A glutamate sits on a strand of our target, offering a charged side chain beside a patch of aromatic rings. The target is a MobA-like NTP transferase domain-containing protein from Bacteroidota, and the binder is a nanobody.

Here is the target sequence: MKNSETAIVILAAGSSSRLGSPKQLLHFKGKTLLQNVIDEALKVTENVIVVVGDENLEILKEIRNAEFIQNKKWETGMGSSVTEGLKFILKTFPHINQCIFSVCDQPFLTFDIFIKLIELKESSHKKIVACQYSETTGVPVLFDKKYFPELLSLYGNEGAKTLLKRFSDDVATVDFQKGSVDIDTADDYEKLEKYQI

And here is the starting design: QVQLVESGGGLVQAGGSLRLSCTASGRNLSNYASAWFRQAPGKEREFLATVIFSRGSTYYMDSVKGRFTISRDKGKNTVYLQMDSLKPEDTAVYYCTAVDLYDYDAEYWGQGTQVTVSS

The two are predicted to dock like this:
């Protein structure tokens, strides 16, 4: 069931310096990492936006069925991508009352995680819902519109995760054990390839 | 730098149709998202629909989905709102907007066109 009041922002502007190539375009199960998360997000809502850096036309060509923006400030830190993504959402989809931020380097992320975030927000009365994996709380993370001013004020290396510590009393968590699996190095990708049966 | 001129508003009977047009001058809308909003007297401005000008992608509020259609004509640098099955509650001033996708400070609004739906 599509949720017309939720937006999903996929943060894809990060550097791949440890990999030597754009990790967004690495393949898992027959699709790029980026397209996998786009397709899972589209199962939940039509309001999907991808935030990319301004350097790589190859990434833009591989985006299917979702809108994108280029963040020209991506080198200033993750905060600029969160801010620019949310600004786009609010100007083009102004009916949105909650937003999920996600990344493309969690290859085991599926749409049911997004659905659990939305459902737990409703049942817990908390206005922030994050994922719990291993010893960390992080993405994907849902914010109610109550926190849009805080998200718009992020800067530097601050990401959406910074708000989890700041507003911990208003945070609920969804278990996502496989969320601890992320692709950051060539070794990480090599291990992932062993699961592509 | 971008000027937006709406046209096509007017008086129409309930159940009728109108087509609003919004023509841009000054710049081509290729890098813009264009939207329609409306505002009835005493109410807040309400988003209706958006089109991404270059790609033609469209997004709608649930309240107008199926009755209203946003579209654009790249050659005429124009955005349209086709409004069908009009109801008295659709009476409002309708505004066209354009937002630069790569410079969000570049947001432009038309002056609005009145739509009045009589019972």
């Amino acid at each position: 069931m599509k949720n017309s009041e939720t937006a999903i922002v996929i943060l894809a502007a990060g550097s791949s310096s440890r990999l030597g190539s754009p990790k967004q375009l690495l393949h898992f199960k027959g699709k790029t990492l980026l397209q996998n998360v786009i397709d899972e997000a589209l199962k939940v809502t039509e309001n999907v936006i991808v935030v990319v850096g301004d350097e790589n036309l190859e990434i833009l060509k591989e985006i299917r069925n979702a809108e994108f923006i280029q963040n020209k400030k991506w080198e200033t830190g993750m905060g600029s991508s969160v801010t620019e993504g949310l600004k786009f959402i609010l100007k083009t989809f102004p009916h949105i009352n909650q937003c999920i931020f996600s990344v493309c380097d969690q290859p085991f992320l599926t749409f049911d995680i997004f659905i659990k975030l939305i459902e737990l927000k409703e049942s817990s009365h908390k206005k922030i819902v994050a994922c719990q994996y291993s010893e960390t709380t992080g993405v994907p993370v849902l914010f109610d519109k109550k926190y849009f001013p805080e998200l718009l004020s992020l800067y530097g290396n601050e990401g959406a995760k910074t708000l989890l510590k700041r507003f911990s009393d208003d945070v609920a968590t969804v278990d996502f054990q496989k969320g601890s699996v992320d692709i950051d190095t060539a070794d990480d990708y090599e291990k992932l390839e062993k699961y592509q049966i | 730098q971008v000027q937006l001129v709406e046209s096509g508003g007017g008086l129409v009977q309930a159940g009728g149709s109108l087509r609003l047009s919004c023509t841009a001058s000054g710049r081509n809308l290729s890098n813009y998202a264009s939207a329609w909003f409306r505002q009835a007297p005493g109410k807040e401005r309400e988003f209706l629909a958006t089109v991404i000008f270059s790609r033609g992608s469209t997004y709608y509020m649930d309240s107008v989905k199926g009755r209203f259609t946003i579209s654009r004509d790249k050659g005429k640098n124009t955005v349209y709102l086709q409004m069908d099955s009009l109801k008295p509650e659709d009476t409002a001033v309708y505004y066209c907007t354009a937002v630069d996708l790569y410079d969000y400070d570049a947001e432009y609004w038309g002056q609005g066109t009145q739509v009045t739906v009589s019972s």

Both chains are numbered sequentially, with no antibody scheme. Every structure is computed, and every outcome is inferred from those predictions rather than measured.

That glutamate is E67, and the binder's CDR2 surrounds it: I52 rests against it, R55 forms a salt bridge and S57 a hydrogen bond. CDR3 covers the target's helical F88 and K91, while framework residues meet its P94 and H95. Each trial is compared with the working design, the best so far.

We begin with I52T in CDR2, which is predicted to be severely damaging. Isoleucine lies against target E67; with the smaller, more polar threonine, the binder has no reliable placement. Lost packing may be responsible in this setting.

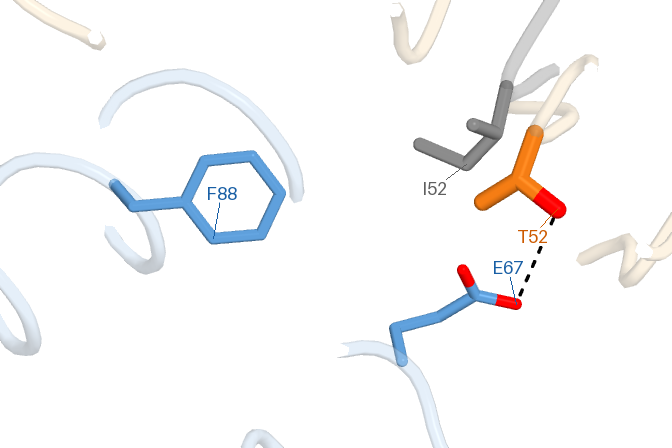
I52T beside target E67 and F88, with the old side chain gray, the new one orange and target residues blue. Only one of the repeated predictions is pictured each time, with dashes for its possible hydrogen bonds; the description keeps to bonds found in a majority of the models.

Next, Y59H in CDR2 is predicted to be neutral. Histidine keeps tyrosine's contact with target F93 and adds packing and a hydrogen bond to E67. Those additions bring no evident gain, so tyrosine stays.

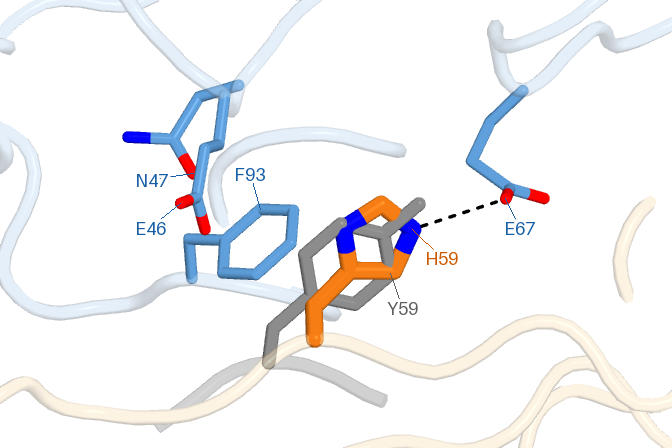
Y59H with target E46, N47, E67 and F93.

A33Q+Y102V, spanning CDR1 and CDR3, scores far below the working design. The alanine only grazes target T92, and the tyrosine F68 and Q70, yet the variant cannot be placed with confidence. Such light contacts do not explain the drop.

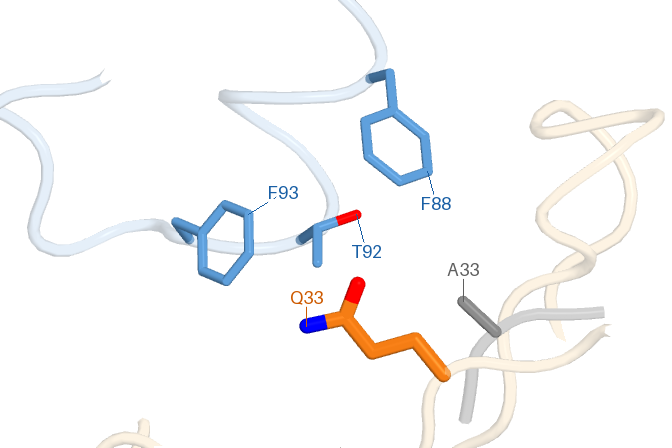
A33Q with target F88, T92 and F93.

For L101A+Y104T, both in CDR3, the predicted effect is strongly positive. Both original side chains lean on target F88. Now A101 touches target I69 and makes a backbone-to-backbone hydrogen bond with Q70. T104 keeps the F88 contact and a backbone bond to target K91, and adds a hydrogen bond to E84. The binder's A33 and V99 also settle against F88. Perhaps less bulk lets the loop sit closer, though we cannot credit either mutation alone. Both carry forward.

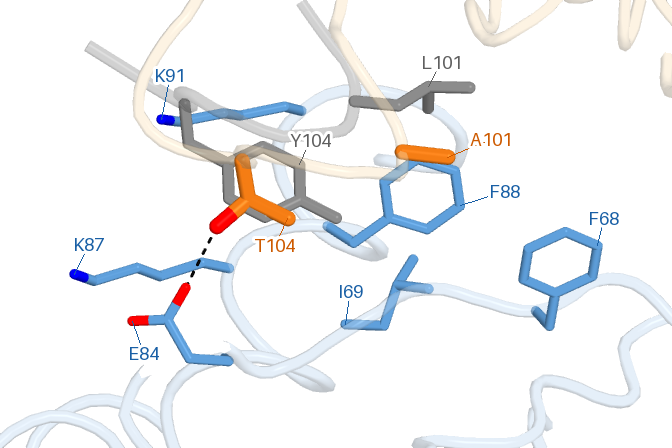
L101A+Y104T with target I69, E84, F88 and K91.

I52T+Y102V comes out behind in the prediction. T52 adds a hydrogen bond to target E67, but the binder's R55 loses its salt bridge there. Y102, which by now lies across target L60, F68 and Q70, becomes a valine reaching only Q70. Losing the broad ring is a plausible cost, and neither mutation is kept.

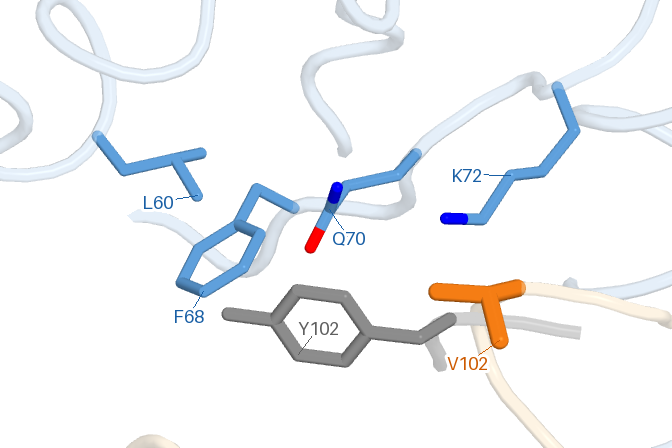
Y102V with target L60, F68, Q70 and K72.

The CDR3 pair A101L+E107L is predicted to be highly deleterious. L101 keeps the backbone bond to target Q70 but trades I69 for F88, and the binder's Y102 loses touch with target L60. L107 still meets target K91 but has no charge for the salt bridge. Either bulk or lost charge could matter.

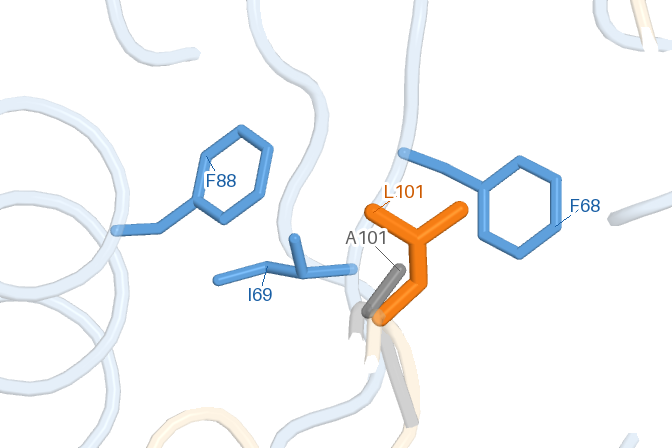
A101L with target F68, I69 and F88.

With R55Y+T104G, the predicted effect is sharply negative, and no dependable binding mode emerges. Tyrosine cannot reproduce arginine's salt bridge to target E67, and glycine has no side chain to bond with E84 or cover F88. Two loops change together, so their shares are unknown.

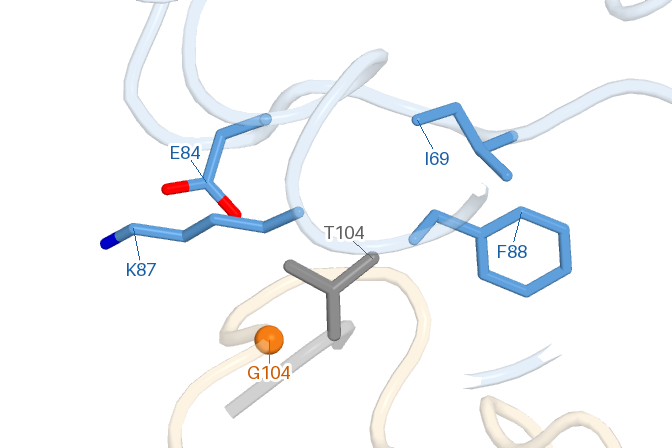
T104G with target I69, E84, K87 and F88.

A33Q+S54T scores above the working design. Glutamine extends alanine's reach from target F88 and T92 to F93. In CDR2, where serine had no lasting contact, T54 lies along target N65, A66 and E67, bonding to E67 through both backbone and side chain. The binder's F53 gains a backbone bond to E67, while R55 gives up its salt bridge and S57 its hydrogen bond there. CDR2 appears to have shifted its grip, and we keep the pair.

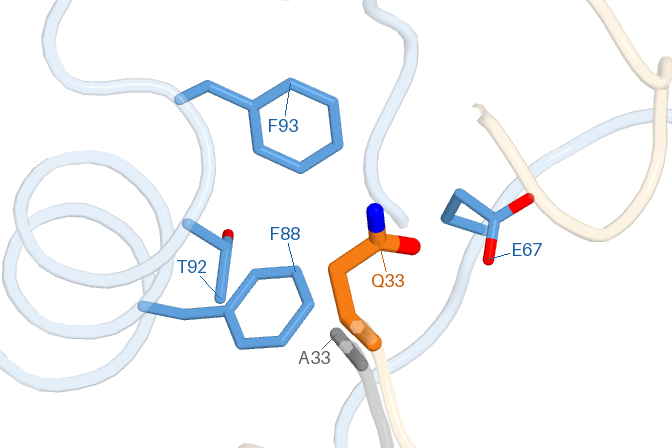
A33Q with target E67, F88, T92 and F93.

E107L alone is predicted to be damaging. Glutamate and leucine both rest on target K91, with no salt bridge at this stage, so the contacts offer no explanation. An acid may simply suit the lysine's surroundings better.

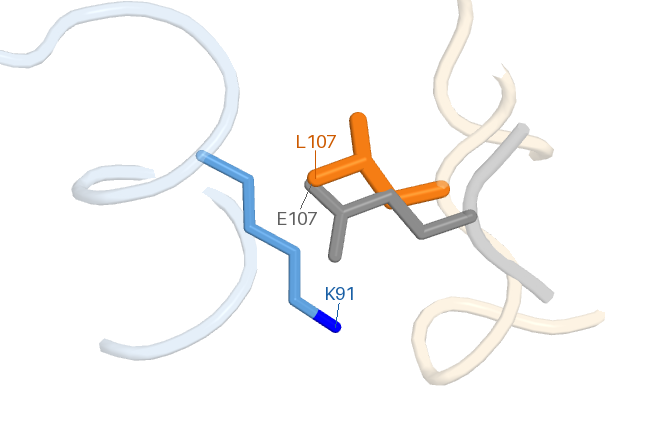
E107L with target K91.

T50S+E107V comes out far behind in the prediction, with no convincing docked arrangement. In CDR2, T50 bonds to the backbone of target T92 and touches F93; serine retains the hydroxyl but lacks the methyl. Valine removes the acid beside target K91. Both losses may contribute.

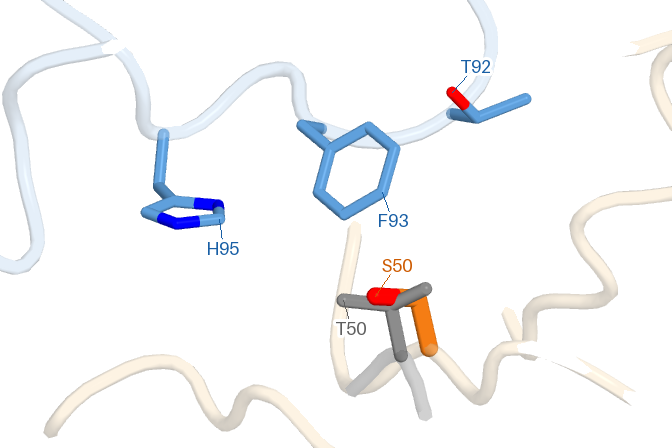
T50S laid onto the earlier design's pose, with target T92, F93 and H95.

Y102N+D103Y, in CDR3, scores far below the working design, and its position on the target is uncertain. Y102 covers target L60, F68 and Q70, whereas D103 just brushes K72. That points toward the missing ring, though a bulky new neighbour could also interfere.

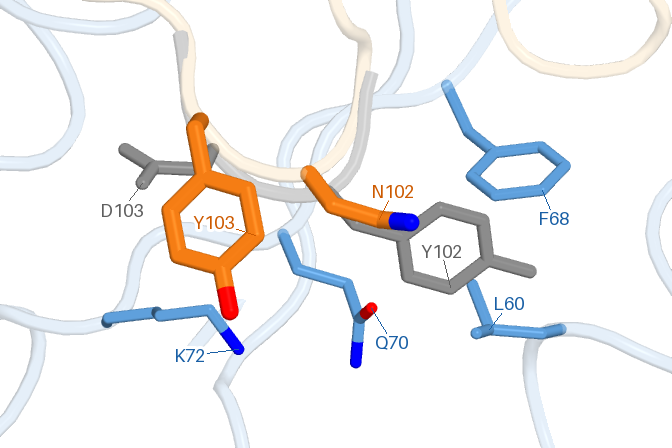
Y102N+D103Y with target L60, F68, Q70 and K72.

Y59T+D105Q is predicted to be very deleterious and yields no trustworthy complex. Y59 now rests on target S4 and H95, which a short threonine may not reach. D105 forms a salt bridge with target K73 while sitting near the like-charged E84, so glutamine would remove attraction and repulsion together.

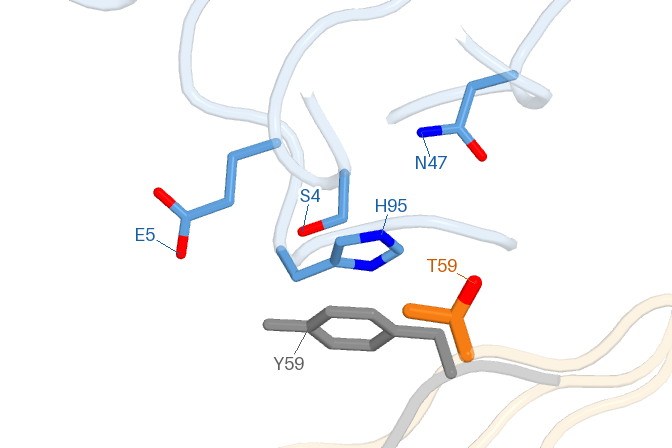
Y59T laid onto the earlier design's pose, with target S4, E5, N47 and H95.

For Y59D, the predicted effect is strongly negative, again without a settled placement. Aspartate removes the ring lying against target S4 and H95 and brings an acid near E5. Since histidine was tolerated earlier, this position probably favors an aromatic side chain.

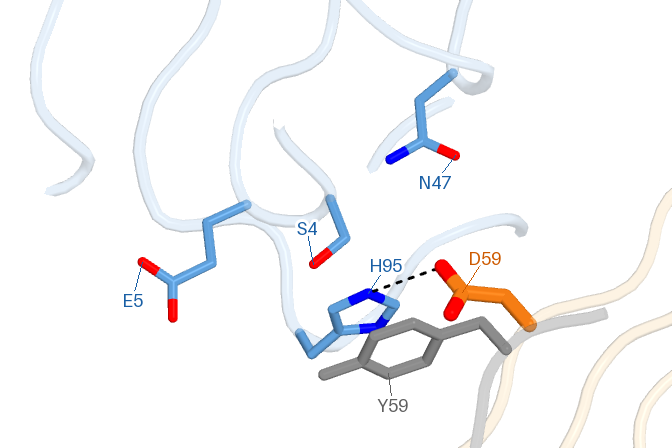
Y59D with target S4, E5, N47 and H95.

I52T, on the present working design, is predicted to be advantageous. Isoleucine contacts target E46, E67 and F93; threonine lets go of E46, keeps the others and hydrogen-bonds to E67. The binder's N31 and F53 also gain contact with target F68. Remember that this same mutation was severely damaging at the start: its hydroxyl seems to pay off only once the surrounding loops have rearranged. We carry it forward.

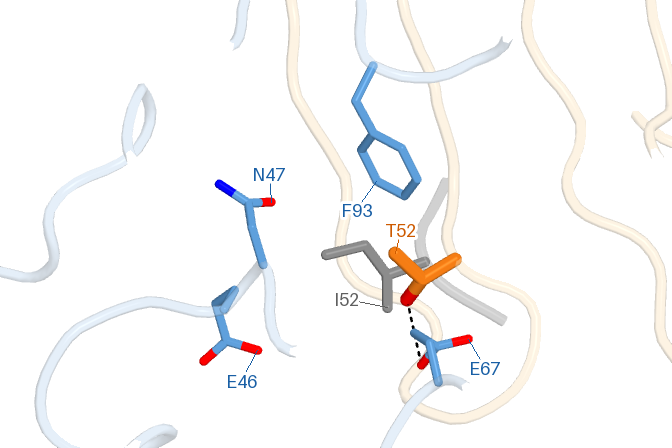
I52T with target E46, N47, E67 and F93.

Y102E comes out far behind in the prediction. Glutamate abandons tyrosine's packing on target L60 and F68 and merely skims Q70 and K72, while contacts elsewhere loosen too. Like the valine and asparagine trials, this suggests that the hydrophobic patch needs a broad ring.

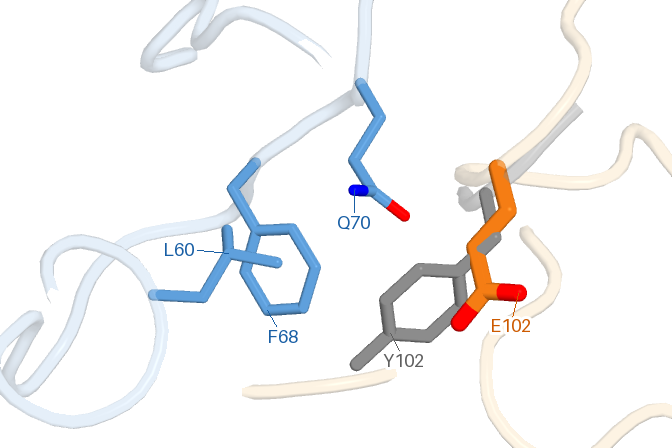
Y102E with target L60, F68 and Q70.

R55P, in CDR2, is predicted to be severely damaging, leaving the binding mode unresolved. Arginine now touches target L42, forms a salt bridge with E46, hydrogen-bonds to N65 and bonds through its backbone to E67. Proline lacks the reach, the charge and the backbone NH, any of which could matter.

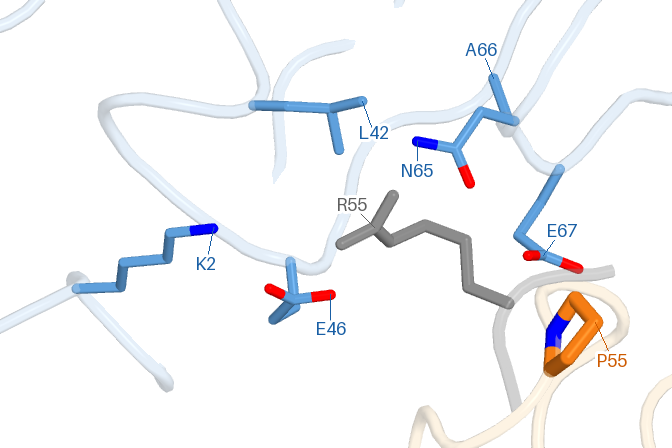
R55P laid onto the earlier design's pose, with target L42, E46, N65 and E67.

The best design therefore carries A33Q+I52T+S54T+L101A+Y104T. It scores far above the start, and its interface is predicted with confidence.

Here is its sequence: QVQLVESGGGLVQAGGSLRLSCTASGRNLSNYQSAWFRQAPGKEREFLATVTFTRGSTYYMDSVKGRFTISRDKGKNTVYLQMDSLKPEDTAVYYCTAVDAYDTDAEYWGQGTQVTVSS

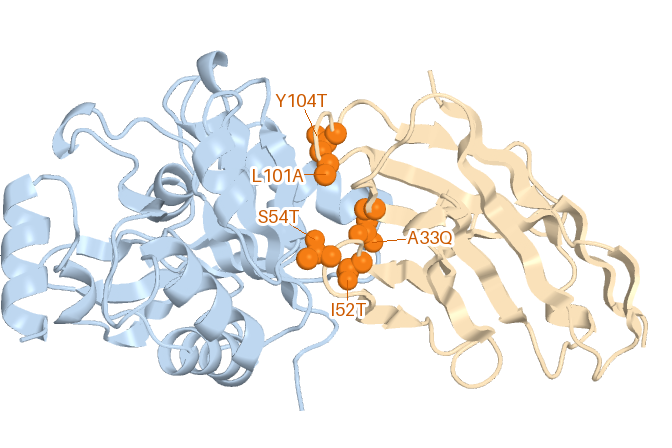
The final complex, target pale blue and binder pale orange, with side chains that differ from the start as orange spheres.

So what does this target want? Around its E67, the predictions favor small hydrogen-bonding side chains, threonines at binder positions 52 and 54, supported by CDR2 backbone bonds and by R55 reaching target E46. Against the target's F88, T92 and F93, they favor the binder's Q33 and T50 together with compact residues at 101 and 104, which also bond to target Q70 and E84.

They also favor rings at binder position 102, over target L60 and F68, and at 59, against H95, along with acids at 105 and 107 near target K73 and K91. They argue against removing those rings or acids, restoring bulk at 101, or placing proline at 55. Several of these preferences rest on paired mutations, and as position 52 shows, a side chain's predicted value can depend on the design around it.